# Reading the surface of ribosome-binding factor A through a minibinder

A leucine juts from a helix of ribosome-binding factor A from Planctomycetaceae, and side chains from separate helices of a 76-residue minibinder close around it.

Target sequence: MSSRRTAKASRAIREVVSKAILFEMNDPRVKDVTVLDVEVAPDMRSAKVYVSIMGNPKAQDLTLHGLNSARGFLQRRIADEIDTRYTPILTFVNDDSVKKSIQASQILQQLAEEREAAEREASGEVGDESTPEDDSEQSTEDTTDETSDD

Starting binder: SLYEKQRELQEAFYEENREEFEKMSAPQVAERFANRVKSRAEEKGLPPPSRRFMGFLENMSLIQLKNEYGYPEDPQ

The predicted pose of the binder on its target:
């Protein structure tokens, strides 16, 4: 079975579902959803939609119920927008891995700190604010605060 | 939050490359941003972004570009 068809379909479905959630649904429960990835089954009859949902576990459950309730609407949008033989049945999977990833937080935090340091040096801001010498000790252990919210 | 940090990095990255990116589509810019993050992480010896993290970066960048930078919703 052609994996290029499923890859193409996965990308197209990701775009349609993301657009629909952002612009076409007026359900406040689904405003904090980001589509991470779509995996279309080889037979093209089903697809898993991995999502990142903001909020505490109770709010995430409510959002997931909202997505499941909108499944028919989203499947209809796929059928309208994508020329495919079958409209796959969607399953929404709440994927906490990205937002709970210490490594993802470290990557984004490190790059943001690098950017801020470059801006300070480019601005010529000097005056002994302990910026150049304290840069390495900007230990920012406040990045650990994100892991304690569980 | 990851969303806020991704947004800040995208803004800075866009400003660095504004002249080039204004000539590109939103999906192209979003892919460039995700690949930039991957490259920078590798240069600093950090773990490479997972597939799902790359998807997060690309999708959040795409949304930000359409909502804040005036890119068309549909490039017809």
């Amino acid at each position: 079975m052609s994996s290029r068809r499923t890859a193409k379909a996965s990308r197209a479905i990701r775009e349609v579902v993301s657009k629909a959630i952002l612009f076409e649904m007026n359900d406040p429960r689904v405003k904090d959803v980001t589509v991470l990835d779509v995996e279309v089954a080889p037979d093209m009859r089903s697809a898993k939609v991995y999502v990142s949902i903001m909020g505490n576990p109770k709010a995430q459950d409510l959002t997931l119920h909202g997505l499941n309730s909108a499944r028919g609407f989203l499947q209809r949008r796929i059928a309208d927008e994508i020329d495919t033989r079958y409209t796959p049945i969607l399953t929404f999977v709440n994927d906490d891995s990205v937002k709970k990833s210490i490594q993802a937080s470290q990557i984004l935090q490190q790059l943001a700190e690098e950017r801020e340091a470059a801006e300070r040096e480019a601005s010529g801001e000097v005056g002994d604010e302990s910026t150049p010498e304290d840069d390495s000790e900007q230990s920012t252990e406040d990045t650990t605060d994100e892991t304690s919210d569980d | 939050s990851l969303y806020e940090k991704q947004r800040e990095l995208q803004e800075a990255f866009y400003e660095e490359n504004r002249e080039e990116f204004e000539k590109m589509s939103a999906p192209q810019v979003a892919e460039r941003f995700a690949n930039r993050v991957k490259s920078r992480a590798e240069e600093k010896g950090l773990p490479p972004p997972s597939r799902r993290f790359m998807g997060f970066l690309e999708n959040m960048s795409l949304i930000q570009l359409k909502n804040e930078y005036g890119y068309p919703e549909d490039p017809q």

That leucine is the target's L108. Beyond its helix, the three-helix binder reaches across strands bearing the target's L36, D37 and E39 to another helix carrying R14, L22 and F23. Nothing here comes from an assay: structures and effects on binding are all model predictions. Each candidate mutates the baseline, the best binder so far, and is compared with it.

## 1. K5R+R52E

With K5R+R52E in place, the target is predicted to be engaged far worse than by the baseline. The binder's R52 starts out in salt bridges with the target's D37, E39 and D95, while its K5 hydrogen-bonds to target Q109. The candidate has no reliable pose to inspect. Repulsion between the new glutamate and those acids is plausible, though K5R may contribute. Neither mutation is kept.

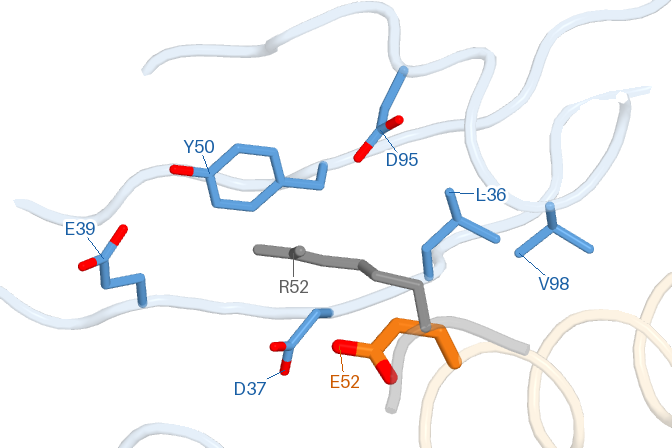
R52E near target D37, E39 and D95, with the old side chain gray, the new one orange and target residues blue. Here and below, any dashes link polar atoms that lie close in one sampled model; a bond that most other predictions lack is treated as absent in the text.

## 2. R40Q+R51K

The modelled interaction of R40Q+R51K loses strength against the baseline. Before the change, binder R40 pairs with target E114, and binder R51 with target D37. Glutamine has no charge and lysine offers fewer hydrogen bonds than arginine, so either pairing could suffer. The complex is too uncertain to say which, and the baseline stays.

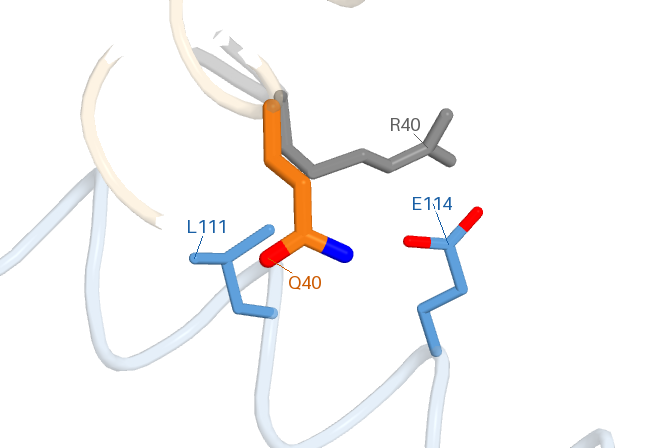
R40Q beside target L111 and E114.

## 3. L2I+Y71L

For L2I+Y71L, the computed verdict is a large gain. At binder position 2, isoleucine retains the leucine's packing against target V98, K99, A104 and L108, giving up S105. In a binder loop, Y71 has no steady partner, and its leucine replacement only grazes target F23.

Elsewhere, binder L62 settles against that same F23, while binder E73 comes near the like-charged target E24. A better fit for the branched isoleucine or extra burial of F23 could explain the gain, but this pair cannot separate them. Both mutations enter the baseline.

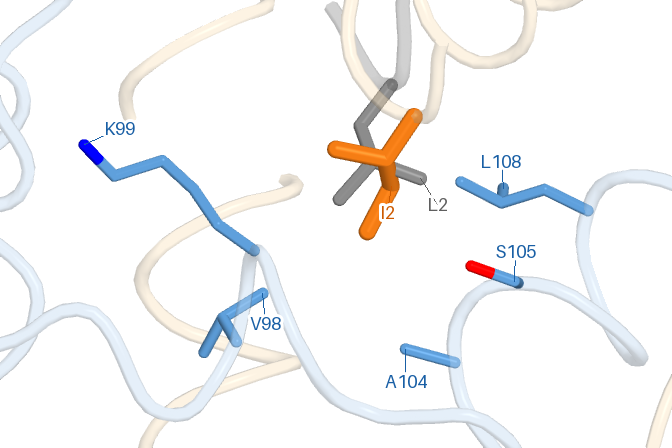
L2I among target V98, K99, A104, S105 and L108.

## 4. R51Y+E58Q

In the R51Y+E58Q candidate, the predicted bond with the target is weaker than in the baseline. Both mutations take a charge off the binder's third helix. Y51 still rests on target D37 but cannot form a salt bridge, and Q58 only skims target R14, the glutamate's former partner. Lost charge pairing is the likely cost, and the mutations are dropped.

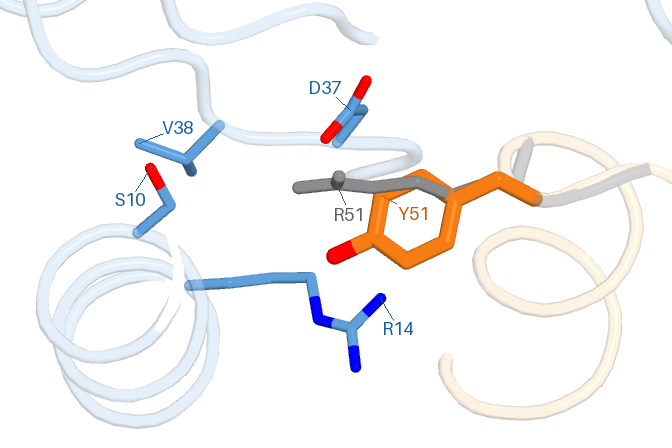
R51Y with target S10, R14, D37 and V38.

## 5. Y3I+F53Y

Y3I+F53Y is set against the baseline, and its predicted binding is judged far worse. Binder I3 keeps the tyrosine's contact with target M54 but loses its hydrogen bond to S52. Binder Y53 stays against target A104, I107 and L108 and reaches V98, bringing a hydroxyl into nonpolar surroundings.

The binder's I2, L9 and P47 each lose some packing, although its E73 gains a salt bridge to target K19. Either mutation could be unsettling the fit, and neither goes forward.

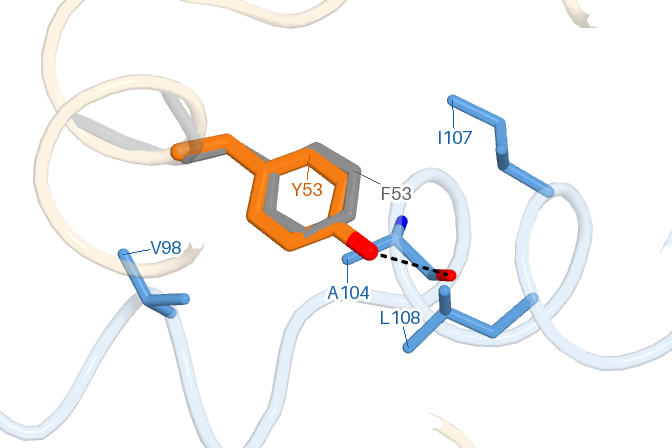
F53Y among target V98, A104, I107 and L108.

## 6. I2L+Y3F

Incorporating I2L+Y3F is expected to reduce affinity sharply. Leucine at binder position 2 trades contact with target K99 for S105. Phenylalanine next door still lies on target M54, but lacks the hydroxyl to bond with S52. Binder L9 also parts from target A112. The start of the first helix appears sensitive to small changes in chemistry, so far with no single culprit. The baseline stands.

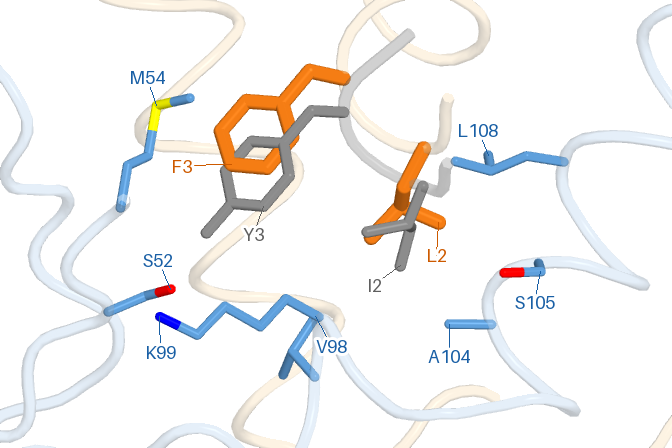
I2L and Y3F with target S52, M54, K99, S105 and L108.

## 7. K5A

With K5A in place, the model has the binder engaging its target less well than the baseline does. Alanine still meets target L108 but cannot make the lysine's hydrogen bond to Q109. Farther away, binder L62 loses its contact with target F23. The lysine's polar tip seems to add something that packing alone cannot, and K5 stays.

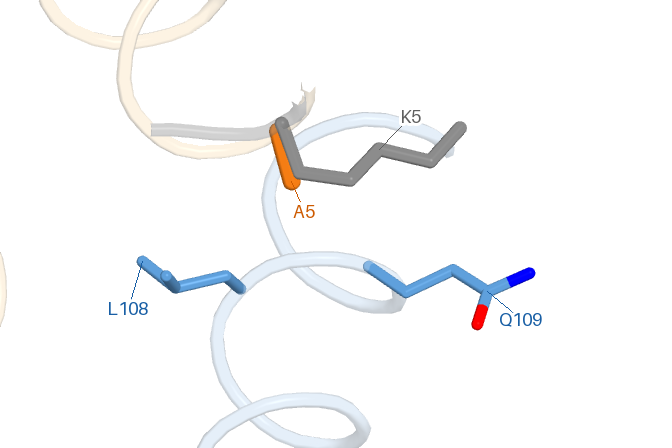
K5A near target L108 and Q109, with the old binder laid onto the new pose.

## 8. Y3N+K44Q

The interaction made by Y3N+K44Q is computed to lose strength against the baseline. The short asparagine at binder position 3 misses target S52 and hardly reaches M54. On the binder's second helix, Q44 keeps the packing on target Q110 and adds hydrogen bonds to Q110 and E114. One reading is that these new bonds cannot repay the loss of the tyrosine. Both mutations are left behind.

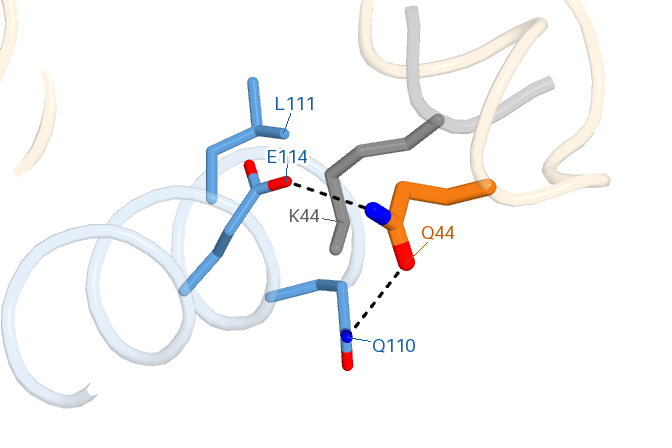
K44Q beside target Q110, L111 and E114.

## 9. M60A

The predicted verdict on M60A is a gain. Methionine on the binder's third helix leans on T34, in a target strand, whereas alanine makes only glancing contact. The contacts alone do not explain why less packing helps. Perhaps the long, flexible side chain is costly to hold in place, and alanine also suits a helix well. M60A joins the baseline.

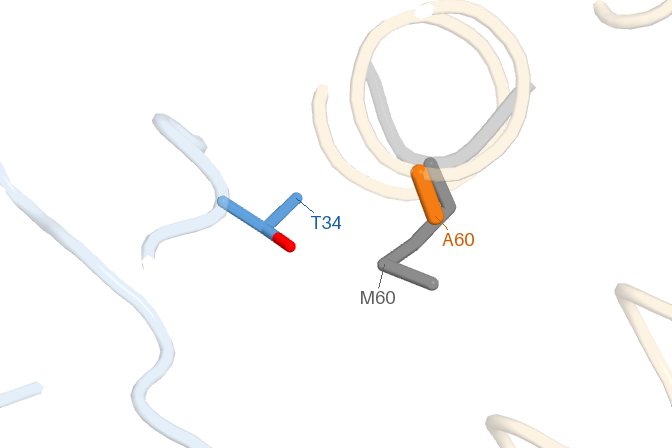
M60A opposite target T34.

## 10. P27D+R40N

In P27D+R40N, the modelled hold on the target is weaker than the baseline's. Binder P27 rests against target K19, while the aspartate replacing it sits close to the negative charge of target E15. Further along the second helix, N40 keeps contact with target L111 but forfeits the salt bridge to E114. Added repulsion and lost attraction could both matter, and neither mutation is retained.

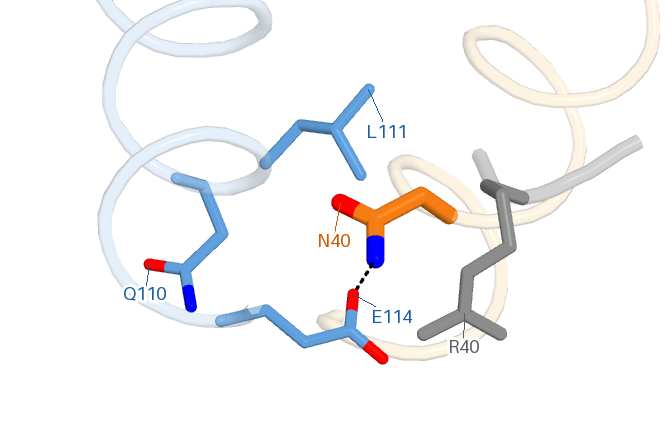
R40N with target Q110, L111 and E114.

## 11. E58Y+N59A

Compared with the baseline, E58Y+N59A is predicted to bind worse. At binder position 58, a salt bridge to target R14 gives way to packing on E15. Binder N59 hydrogen-bonds to target S18 and the backbone of V35, but alanine simply lies against T34. Binder L62 picks up contacts with target S18 and K19, apparently too little to replace the polar links. The baseline is unchanged.

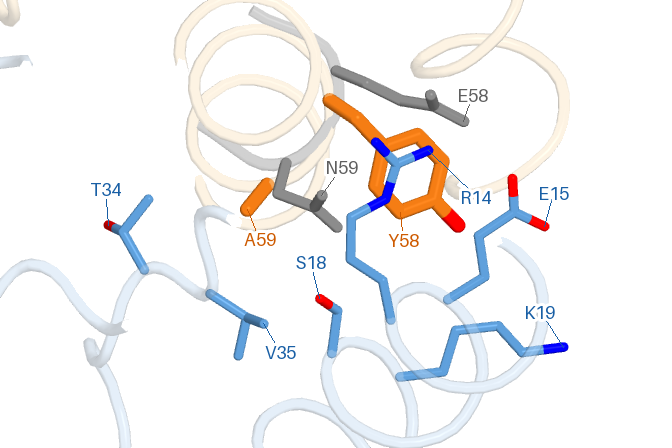
E58Y and N59A with target R14, E15, S18, T34 and V35.

## 12. F53M+F56Y

Introducing F53M+F56Y lowers the predicted affinity. Binder M53 touches the same target residues as the phenylalanine: A104, I107 and L108. Binder Y56 keeps target L36 and V98 and adds T34, while binder R52 slips off L36. With so much preserved, the contacts give no clear cause. A flexible methionine may fill the space less well than a ring, or the new hydroxyl may be awkward to bury. Both phenylalanines stay.

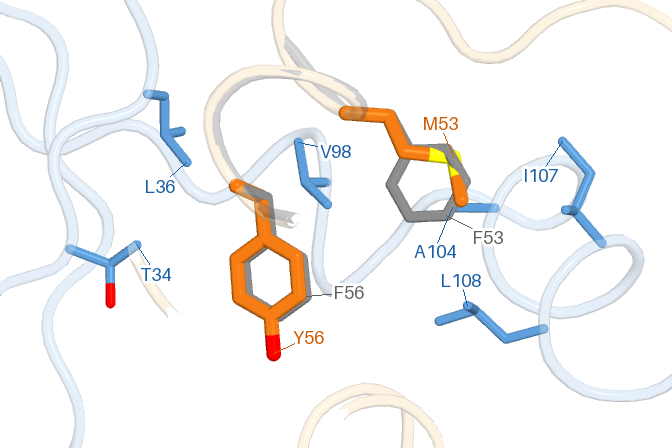
F53M and F56Y against target T34, L36, V98, A104, I107 and L108.

## 13. Q6S

With Q6S in place, predicted engagement of the target falls below the baseline's. Glutamine and serine alike only brush target L108, so the contacts do not account for the loss. Serine is a poorer helix former and might loosen the binder's first helix. Q6 is kept.

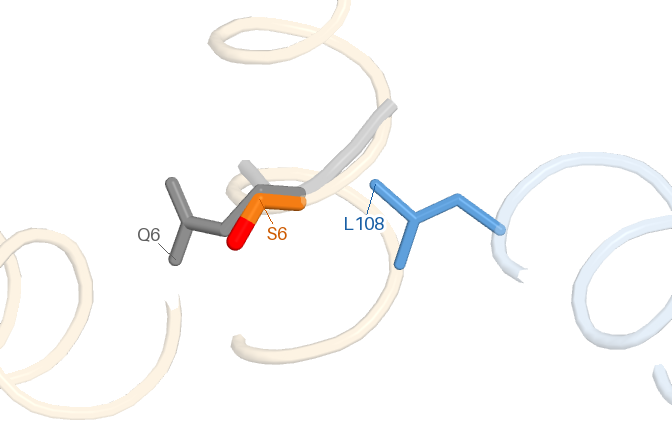
Q6S near target L108.

## 14. F53Y

The computed interaction of F53Y loses a great deal of strength against the baseline. The binder's ring still sits on target A104, I107 and L108, and now hydrogen-bonds to the A104 backbone. Salt bridges also appear from binder K44 to target E114 and from binder E73 to target K19, while binder R52 loses its packing on target L36.

More polar contacts need not mean a better design. The hydroxyl probably costs more to strip of water and fit into this nonpolar patch than its bond returns. F53Y is rejected, and could by itself explain much of candidate 5's loss.

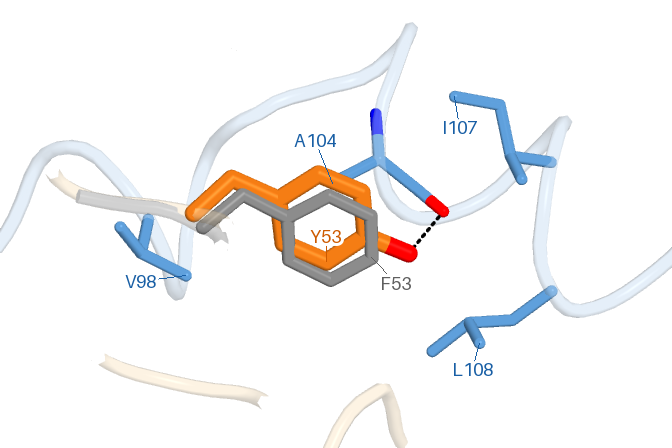
F53Y beside target V98, A104, I107 and L108.

## 15. R52L

For R52L, the model's verdict is a large loss. Leucine lies against target L36 and D37, but the salt bridges to D37, E39 and D95 vanish, as does contact with Y50. The neighboring binder R51 also loses its hydrogen bond to the backbone of target V38. This lone mutation suggests that the acidic cluster needs a long, positively charged partner. R52 remains.

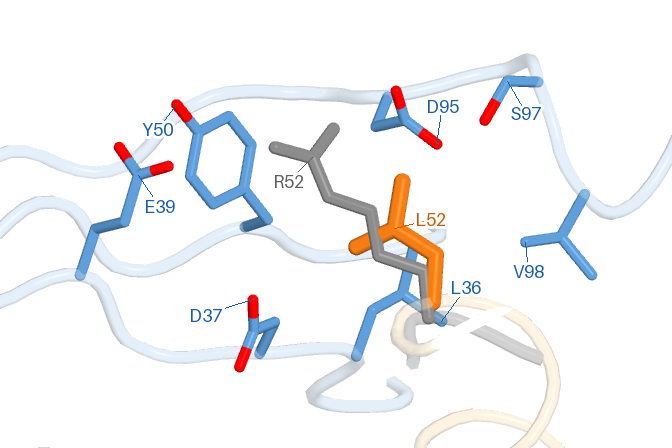
R52L among target L36, D37, E39, Y50 and D95.

## 16. I2L

In the I2L candidate, the bond with the target is expected to be weaker than in the baseline. Leucine again touches target S105 in place of K99, while keeping V98, A104 and L108. The two side chains are isomers, so shape is the likely difference. The result credits isoleucine with some of candidate 3's gain, and hints that Y3F adds to the steeper loss in candidate 6. I2 stays.

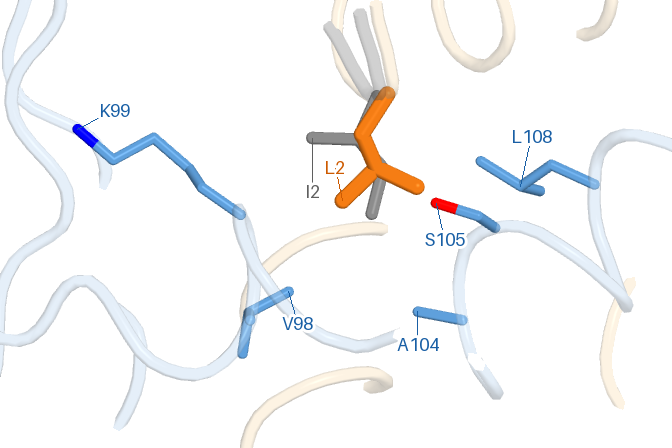
I2L with target V98, K99, A104, S105 and L108.

## 17. A12G+R52Y

Weighed against the baseline, A12G+R52Y has far worse predicted binding. Binder Y52 covers target L36, D37, Y50 and D95 but makes no salt bridges, and binder R51 again lets go of the target's V38 backbone. Glycine at binder position 12 nearly loses touch with target R115 and may weaken its own helix. Both could hurt, though the likeness to R52L suggests that bulk cannot stand in for charge. Neither is adopted.

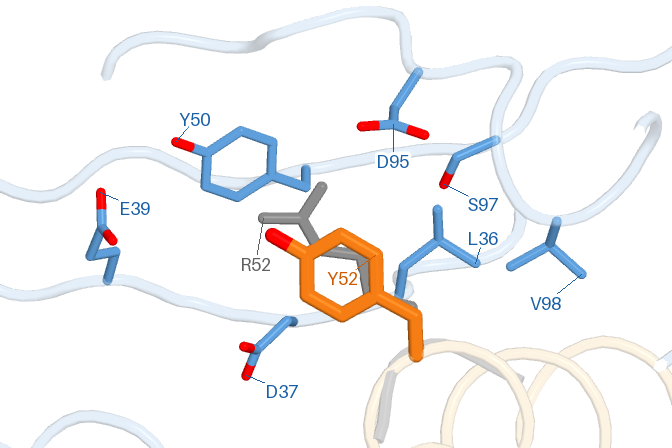
R52Y facing target L36, D37, E39, Y50 and D95.

## 18. N59V

Incorporating N59V is predicted to cut affinity steeply. Valine presses on target S18 and T34, but its side chain cannot make the asparagine's hydrogen bonds to S18 and the V35 backbone. A new bond from binder K66 to the backbone of target L22 does not rescue it. As with alanine here, the likely problem is a nonpolar group facing polar partners. N59 is retained.

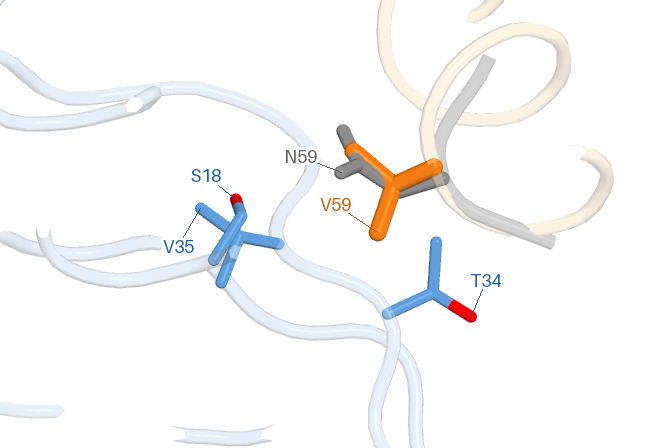
N59V beside target S18, T34 and V35.

## What this target wants

The best design is candidate 9, which carries L2I+M60A+Y71L. Its interface is modelled with confidence, and it is predicted to bind far better than the starting binder.

Final sequence: SIYEKQRELQEAFYEENREEFEKMSAPQVAERFANRVKSRAEEKGLPPPSRRFMGFLENASLIQLKNEYGLPEDPQ

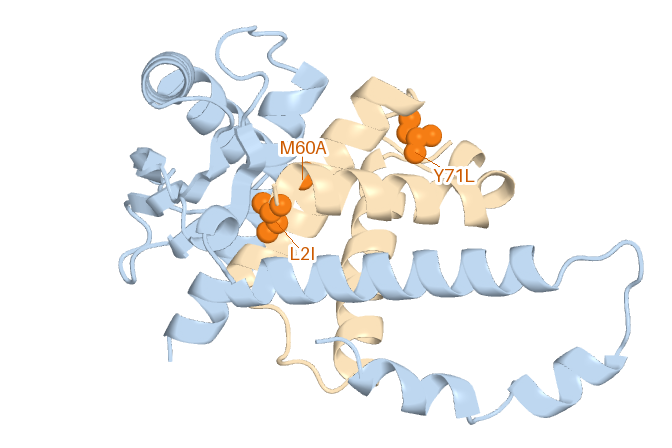
The final complex, with the target pale blue, the binder pale orange and the side chains changed by L2I, M60A and Y71L as orange spheres.

The predictions favor closely fitted nonpolar side chains against the target's V98, A104, I107 and L108. That means isoleucine over leucine at binder position 2, and phenylalanine at 53, without an added hydroxyl. Binder F56 extends this packing to target L36.

Along the target's strands, they favor arginine at binder position 52 for the acidic D37, E39 and D95, asparagine at 59 to bond with target S18 and the V35 backbone, and a small alanine at 60. Lysine at binder position 5 is preferred to alanine, probably for its reach to target Q109. The binder's Y3 and its salt-bridging R40, R51 and E58 also look worth keeping, although their evidence comes only from paired mutations.

The changes to avoid, by these predictions, are removing the positive charge at binder position 52, making 53 more polar and making 59 nonpolar. Each of these can create a new contact and still leave the design much worse off.